# Nanobody variants against a Sphingomonas DUF3887 protein

The site on this DUF3887 domain-containing protein from Sphingomonas posed a mixed chemical problem. Its helices and strands presented nonpolar side chains beside backbone polar groups and charged residues, so a binder had to cover greasy surface while replacing the hydrogen bonds of the water it displaced.

Target sequence: MRLGLIAVAALTMTTAATGQTAEQGQYASQLRTMLTAVAGGTCPEALMGEGLLKACREQLPQMAPAIKAAGAIQSVKLDKAQDANGQRYEKYTVSFASGKPSTWVIGGLKDGRFEAVYSLGD

Starting nanobody (VHH): QVQLVESGGGVVQPGRSLRLSCAASGFTFSDYIMGWYRQAPGKQRELVARIGVGDSFANYADSVKGRFTISRDNSKNTMYLQMNSLKPEDTAVYYCAATDKEDWSGGPDYWGQGTQVTVSS

Computed backbone of the complex, before any changes:
Amino acid sequence: MRLGLIAVAALTMTTAATGQTAEQGQYASQLRTMLTAVAGGTCPEALMGEGLLKACREQLPQMAPAIKAAGAIQSVKLDKAQDANGQRYEKYTVSFASGKPSTWVIGGLKDGRFEAVYSLGD
Amino acid sequence: QVQLVESGGGVVQPGRSLRLSCAASGFTFSDYIMGWYRQAPGKQRELVARIGVGDSFANYADSVKGRFTISRDNSKNTMYLQMNSLKPEDTAVYYCAATDKEDWSGGPDYWGQGTQVTVSS
Repeated sequence: MRLGLIAVAALTMTTAATGQTAEQGQYASQLRTMLTAVAGGTCPEALMGEGLLKACREQLPQMAPAIKAAGAIQSVKLDKAQDANGQRYEKYTVSFASGKPSTWVIGGLKDGRFEAVYSLGD
Repeated sequence: QVQLVESGGGVVQPGRSLRLSCAASGFTFSDYIMGWYRQAPGKQRELVARIGVGDSFANYADSVKGRFTISRDNSKNTMYLQMNSLKPEDTAVYYCAATDKEDWSGGPDYWGQGTQVTVSS
């Protein structure tokens, strides 16, 4: 668990880390919304690009019970942000009430909708 | 020694389907993000589909518009790409790729040799 990284928010006081601090949590609420919706058995169309939405619907029967079993989301903490091919991607550690953390990447924002969301496991 | 071996490519008419397979060995398959990339003549290699570790969404390029489905079977160390409603624009060499989940931002660590898919009337 990376709870100590919140205490290391002191890194946000360094001038070398200002850009990372300013961008921290840009997608955190949308990731929380997506995971919460999937746990409840729905794919949030407003946040998902066409390809991601199709994938979500195809995989919902497997993903919904798995995410629901993890329990309520307790935190969504930015680990790292990266730009690739002109698109921003953010990696988050998501902590759940069950005590099981998992790592997720979210990015590829286009016209208000994400093209990429995927798990890196725990 | 790591190997990724693609199979299932071929020549098909527009509107037909193909299923690609990628057999992996030499690394812990279940710890890797798996992906399919393609490269058409004169173009840059592009991501087609990616599937994460564990229970995860698949991610697709806009160009395949829900016509393609990626899946993985960790018990067989194999990844698949089901390609439906194929178009001439899908003509390319298709590559299997593997990325260590611990280095997700660095691009694929391993690449296969590629399998040719040709869609022509």

Every structure and binding outcome here was a prediction from a modelled interface, and none was measured. Numbering is sequential along each chain and follows no antibody scheme.

Initially, the binder's CDR2 lay against the target strand around Ser119 and reached the neighbouring helices, while CDR3 covered strand residues including target Tyr89 and Leu120. Each round was compared with the parent sequence, the best design up to that point.

## Round 1: lysine in place of Gly52

Lysine in place of Gly52 in CDR2 lowered predicted affinity. The glycine had only grazed target Tyr118 and Ser119, and the variant could not be placed reliably. A long, charged side chain probably lacked room beside that strand, and the edit was dropped.

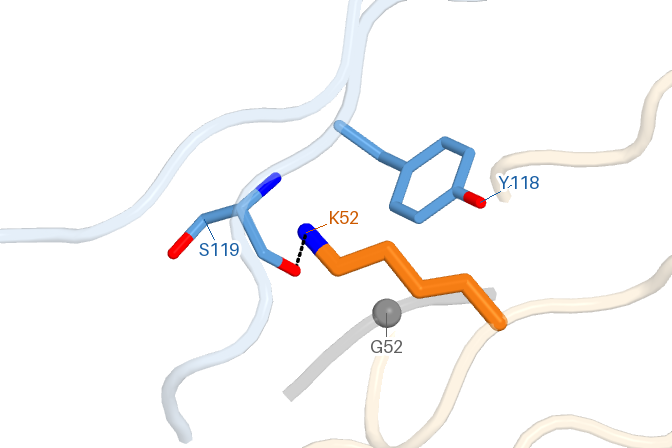
Lysine in place of Gly52 near target Tyr118 and Ser119, with the old residue gray, the new one orange and target residues blue. Only one of the repeated predictions is pictured each time, with dashes for its possible hydrogen bonds; only those that persist from model to model count as bonds in the text.

## Round 2: tyrosine in place of Ile33 and Phe57, tryptophan in place of Gly52

With tyrosines at CDR1 position 33 and CDR2 position 57, plus tryptophan at 52, computed binding went down. Binder Ile33 had rested on target Leu120, and Phe57 had occupied a hydrophobic pocket formed by target Val38, Leu52, Cys56, Met63, Trp104 and Val117. No dependable pose emerged. All three edits added bulk, but none could be blamed individually, and the parent sequence was kept.

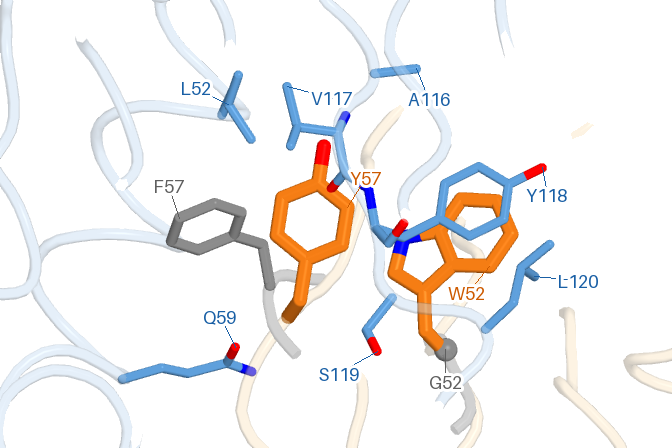
Tyrosine in place of Phe57 and tryptophan in place of Gly52, overlaid on the parent pose near target Leu52, Gln59 and Ala116 to Leu120.

## Round 3: aspartate in place of Ser105

Aspartate in place of Ser105 in CDR3 was predicted to stabilize the complex greatly. Serine had touched only target Gln82. Aspartate kept that contact, added a backbone hydrogen bond to it, and lay against target Lys80 in a salt bridge. The larger polar side chain plausibly engaged this strand more fully, although size and charge were not separated. This variant became the parent sequence.

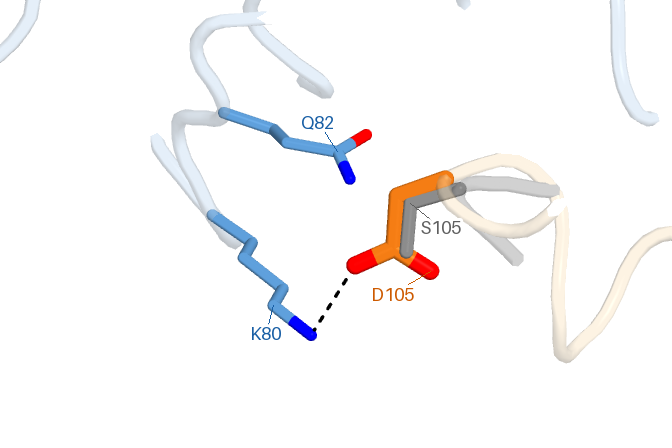
Aspartate in place of Ser105, with target Lys80 and Gln82.

## Round 4: phenylalanine in place of Arg50, tyrosine in place of Asn59, proline in place of Lys101

Predicted affinity was far lower with Phe50 and Tyr59 in CDR2 and Pro101 in CDR3. In the parent sequence, Arg50 lay on target Tyr118, Lys101 lay on target Leu120, and Asn59 touched target Ala116 while hydrogen bonding to the Val117 backbone. The variant had no trustworthy pose, perhaps because three supports along one strand changed together. It was set aside.

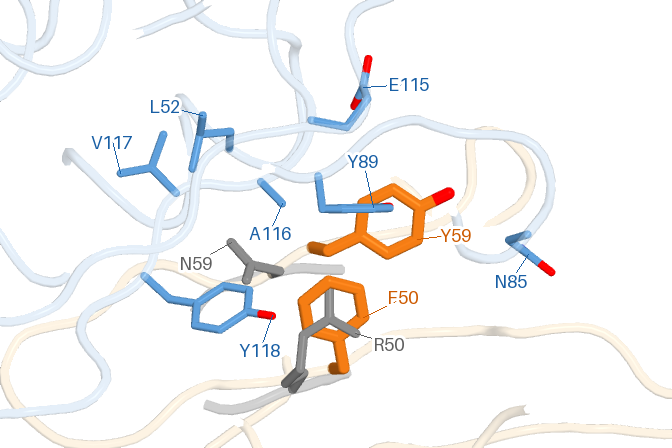
Tyrosine in place of Asn59 and phenylalanine in place of Arg50, with target Tyr89 and Glu115 to Tyr118.

## Round 5: aspartate in place of Ile51, alanine in place of Gly52, leucine in place of Phe57

Combining Asp51, Ala52 and Leu57 in CDR2 sent computed binding sharply down. Binder Ile51 had only brushed target Gln59, Gly52 had skirted the strand, and Phe57 had filled the pocket. Without a reliable pose, the new charge, the added methyl group and the smaller pocket residue could not be told apart as causes. The parent sequence stood.

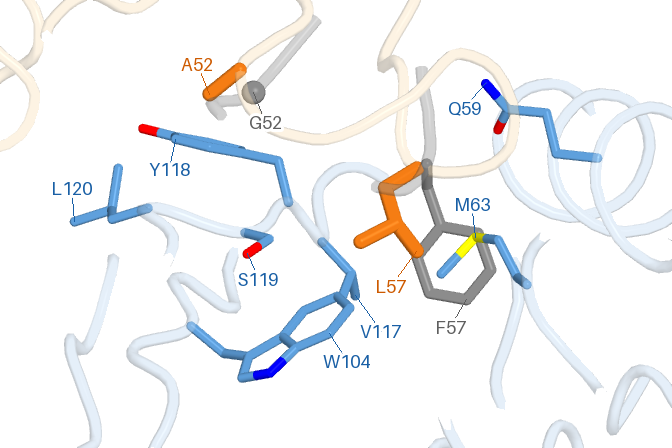
Leucine in place of Phe57 and alanine in place of Gly52, overlaid on the parent pose near target Met63, Trp104 and Val117 to Leu120.

## Round 6: glutamine in place of Phe57

Glutamine in place of Phe57 was predicted to destabilize the complex severely and was not kept. The ring had been surrounded by nonpolar target residues, including Leu52, Met63 and Val117, and the variant found no convincing placement. An amide would probably have shed water there without gaining enough hydrogen bonds in return.

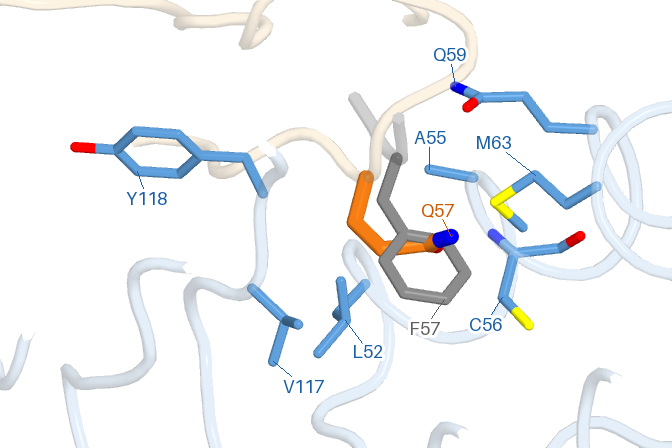
Glutamine in place of Phe57, with target Leu52, Cys56, Met63 and Val117.

## Round 7: leucine in place of Lys101

Computed binding fell steeply with leucine in place of Lys101 in CDR3, so lysine stayed. It had leaned on target Leu120, a seemingly suitable neighbour for leucine, yet the variant's pose was uncertain. The contacts did not explain the loss.

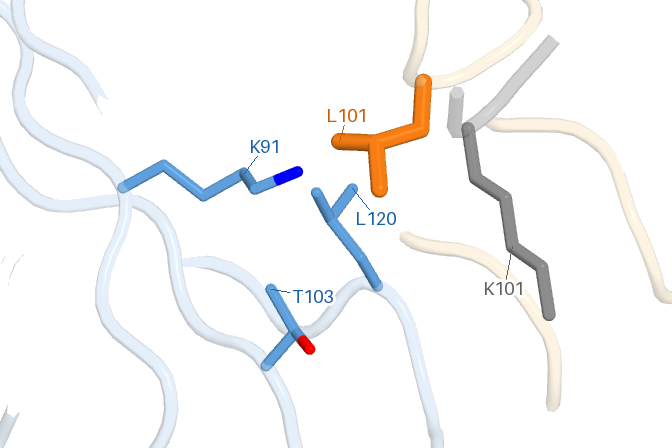
Leucine in place of Lys101, overlaid on the parent pose near target Lys91, Thr103 and Leu120.

## Round 8: phenylalanine in place of Trp104

Phenylalanine in place of the binder's Trp104 in CDR3 gave lower predicted affinity. The smaller ring still met target Lys80, Lys91 and Val105 but lost Tyr89 and Leu120. Elsewhere, binder Val53 and Ser56 each lost a hydrogen bond to target Ser119, and binder Asp55 left target Ala66. New contacts, a backbone hydrogen bond from binder Phe57 to target Gln59 and binder Tyr60 against target Gly51, apparently did not compensate. The broad indole seemed better able to span this surface and was retained.

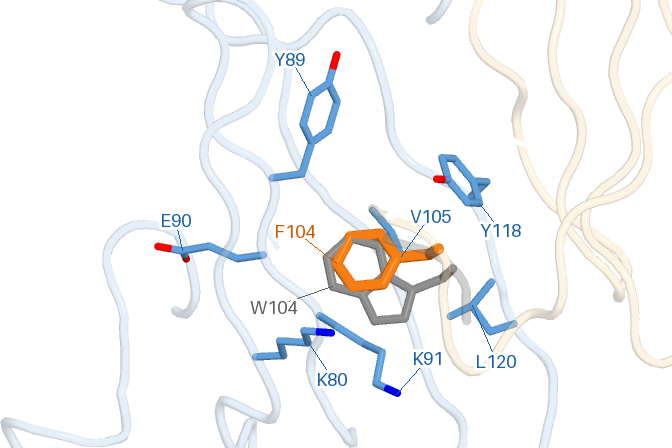
Phenylalanine in place of binder Trp104, with target Lys80, Tyr89, Lys91, Val105 and Leu120.

## Round 9: leucine in place of Gly52

With leucine in place of Gly52, predicted affinity was much lower. Glycine's light contact with target Tyr118 and Ser119 gave way to an unresolved pose. An uncharged residue had now fared poorly here too, suggesting a limit set by space or backbone shape. Glycine remained.

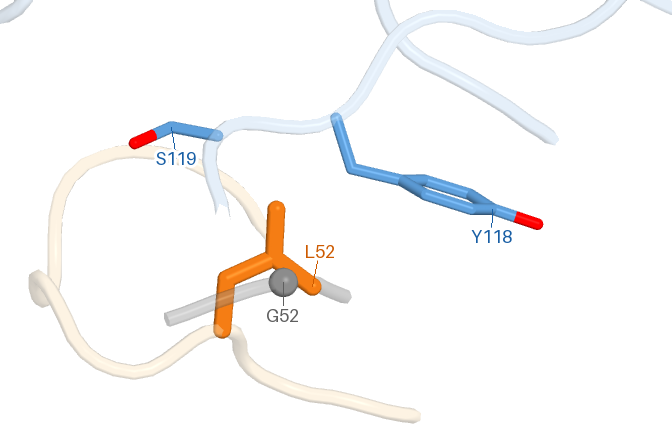
Leucine in place of Gly52, with target Tyr118 and Ser119.

## Round 10: leucine in place of Ile51 and Phe57, asparagine in place of Asp105

Leucines at CDR2 positions 51 and 57, together with Asn105 in CDR3, raised computed binding by a large margin. Binder Leu51 made no persistent target contact. Leu57 held the pocket through target Leu52, Cys56, Met63 and Val117 but did not reach Val38 or Trp104. Binder Asn105 touched only target Gln82, without the earlier salt bridge or backbone hydrogen bond, and binder Asp55 loosened from target Ala66.

These thinner contacts did not explain the gain, and no edit could be credited alone. They did suggest that the salt bridge was dispensable in this combination, and that the loss in round 5 owed more to Asp51 or Ala52 than to Leu57. All three edits entered the parent sequence.

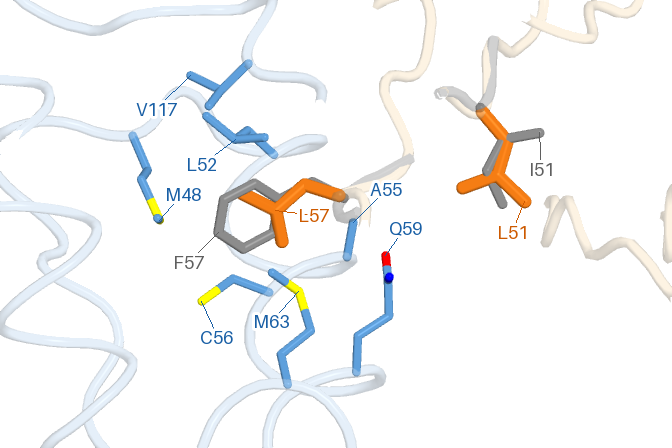
Leucine in place of both Phe57 and Ile51, with target Leu52, Cys56, Gln59, Met63 and Val117.

## Round 11: glutamate in place of Asn59

Glutamate in place of Asn59 in CDR2 was predicted to destabilize the complex strongly. It still touched target Ala116, but exchanged the hydrogen bond to the Val117 backbone for packing and a hydrogen bond with target Tyr89. The pose shifted, and binder Arg50, Ala58 and Tyr60 lost their respective interactions with target Tyr118, Gln59 and Ala55. Unlike an amide, a carboxylate cannot donate a hydrogen bond, which may have released the strand. Asparagine was kept.

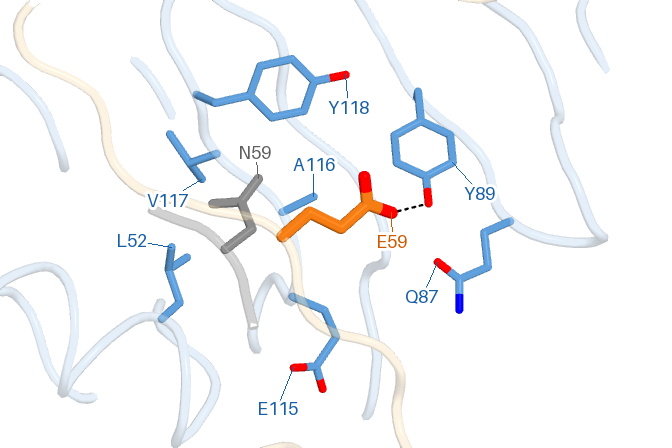
Glutamate in place of Asn59, with target Tyr89, Ala116 and Val117.

## Round 12: aspartate in place of Arg50, isoleucine in place of Val53, tryptophan in place of Asn59

The CDR2 combination of Asp50, Ile53 and Trp59 had far lower predicted affinity and was discarded. Binder Val53 had paired backbone to backbone with target Ser119 and touched Leu120, while binder Arg50 and Asn59 had held the same strand. No credible pose was obtained. Disruption along that strand seemed likely, though each edit's share was unknown.

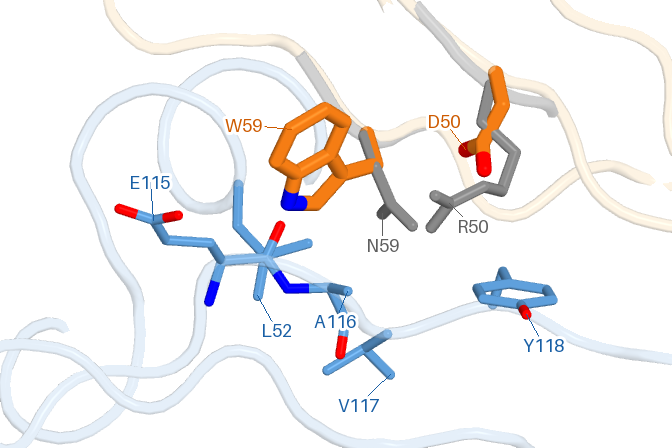
Tryptophan in place of Asn59 and aspartate in place of Arg50, overlaid on the parent pose near target Leu52 and Glu115 to Tyr118.

## Round 13: phenylalanine in place of Val53

Phenylalanine in place of Val53 drove computed binding far down. Valine had fitted against target Leu120 while its backbone bonded to Ser119, whereas the variant could not be positioned with confidence. The bulky ring may have held the two backbones apart. The parent sequence was unchanged.

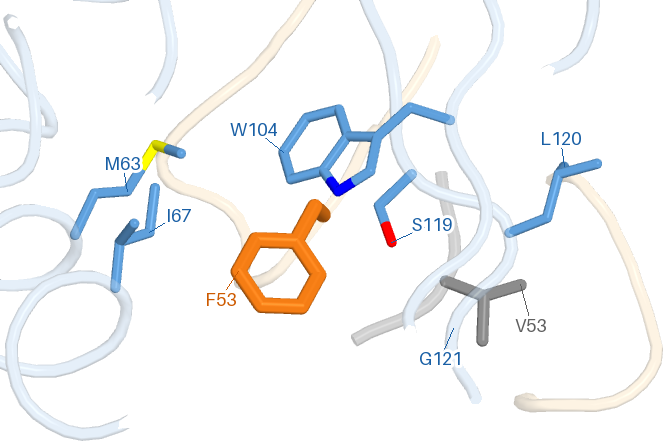
Phenylalanine in place of Val53, overlaid on the parent pose near target Met63, Trp104, Ser119 and Leu120.

## Round 14: valine in place of Arg50, tryptophan in place of Asp55, glutamine in place of Pro108

Val50 and Trp55 in CDR2, with Gln108 in CDR3, were predicted to destabilize the complex greatly. Binder Arg50 had rested on target Tyr118, Asp55 had skimmed target Met63, Ala66, Trp104 and Ser119, and binder Pro108 had made no lasting contact. Lost packing at 50 or crowding at 55 was plausible, but there was no secure pose to decide between causes. None of the edits was carried forward.

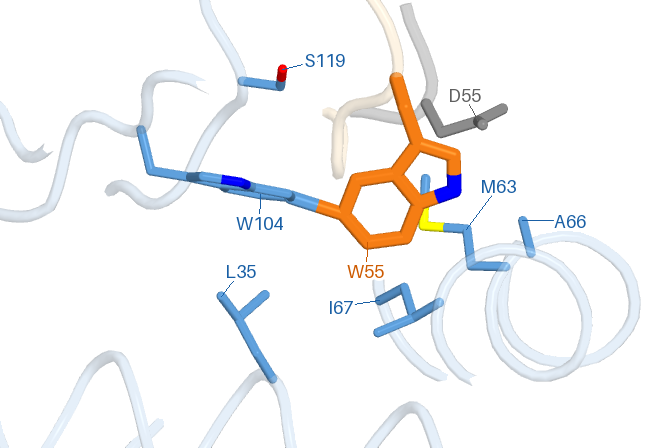
Tryptophan in place of Asp55, with target Met63, Ala66, Trp104 and Ser119.

## Round 15: serine in place of Leu57, threonine in place of Ala58, tyrosine in place of Trp104

Predicted affinity dropped sharply with Ser57 and Thr58 in CDR2 and Tyr104 in CDR3. Binder Leu57 had occupied the pocket, Ala58 had made a backbone hydrogen bond to target Gln59, and binder Trp104 had spanned the strand surface. The variant's placement was unreliable and it was dropped. Shrinking both hydrophobic anchors probably contributed, consistent with rounds 6 and 8.

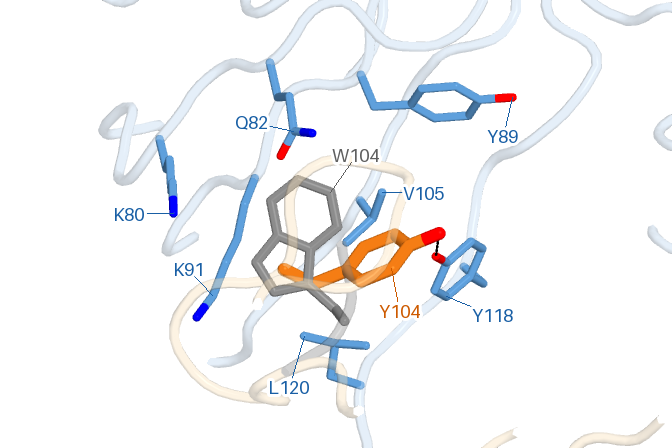
Tyrosine in place of binder Trp104, with target Lys80, Tyr89, Lys91, Val105 and Leu120.

## Round 16: serine in place of Gly52

Serine in place of Gly52 reduced computed binding greatly and was not adopted. Glycine had sat lightly against target Tyr118 and Ser119, and the variant gave no well-defined pose. Even a small side chain appeared to crowd the strand or alter the loop.

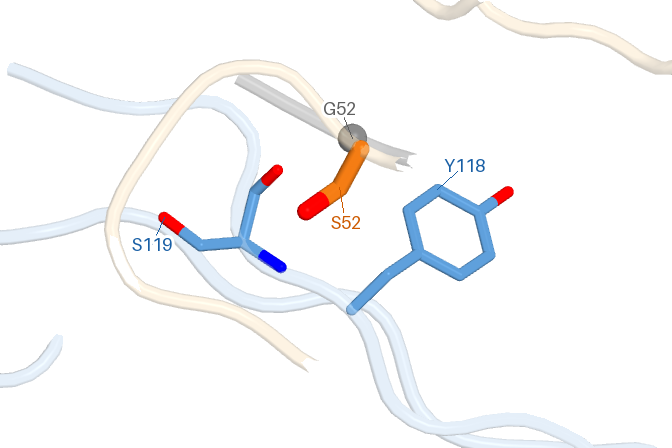
Serine in place of Gly52, with target Tyr118 and Ser119.

## The final design and what the predictions favored

The best design came from round 10, with far higher predicted affinity than the start. It carried leucine in place of Ile51, leucine in place of Phe57 and asparagine in place of Ser105.

Final sequence: QVQLVESGGGVVQPGRSLRLSCAASGFTFSDYIMGWYRQAPGKQRELVARLGVGDSLANYADSVKGRFTISRDNSKNTMYLQMNSLKPEDTAVYYCAATDKEDWNGGPDYWGQGTQVTVSS

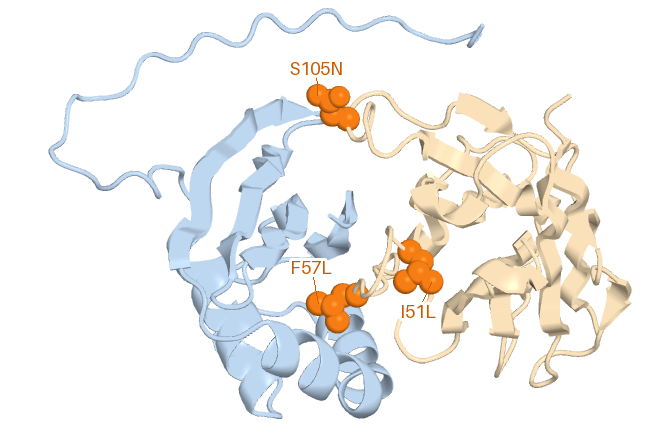
The final complex, with the target pale blue, the binder pale orange and side chains that differ from the start as orange spheres.

The predictions favored a CDR2 fitted closely to the target strand from Ala116 to Leu120, with glycine at binder position 52, compact valine at 53 and asparagine's amide at 59. They also favored two hydrophobic anchors: a nonpolar residue at 57, leucine in the best design, and tryptophan at 104. Lysine was preferred to leucine at 101. At 105, aspartate outperformed serine, and asparagine served in the best combination. Binder Arg50 stayed on target Tyr118 but was never edited alone, and the final salt bridges from framework Asp62 and Lys65 to target Lys110 and Glu50, respectively, went untested.

On the same computed evidence, the binder changes to avoid were adding a side chain at 52, an aromatic ring at 53, a polar residue at 57, a carboxylate at 59 and a smaller ring at 104.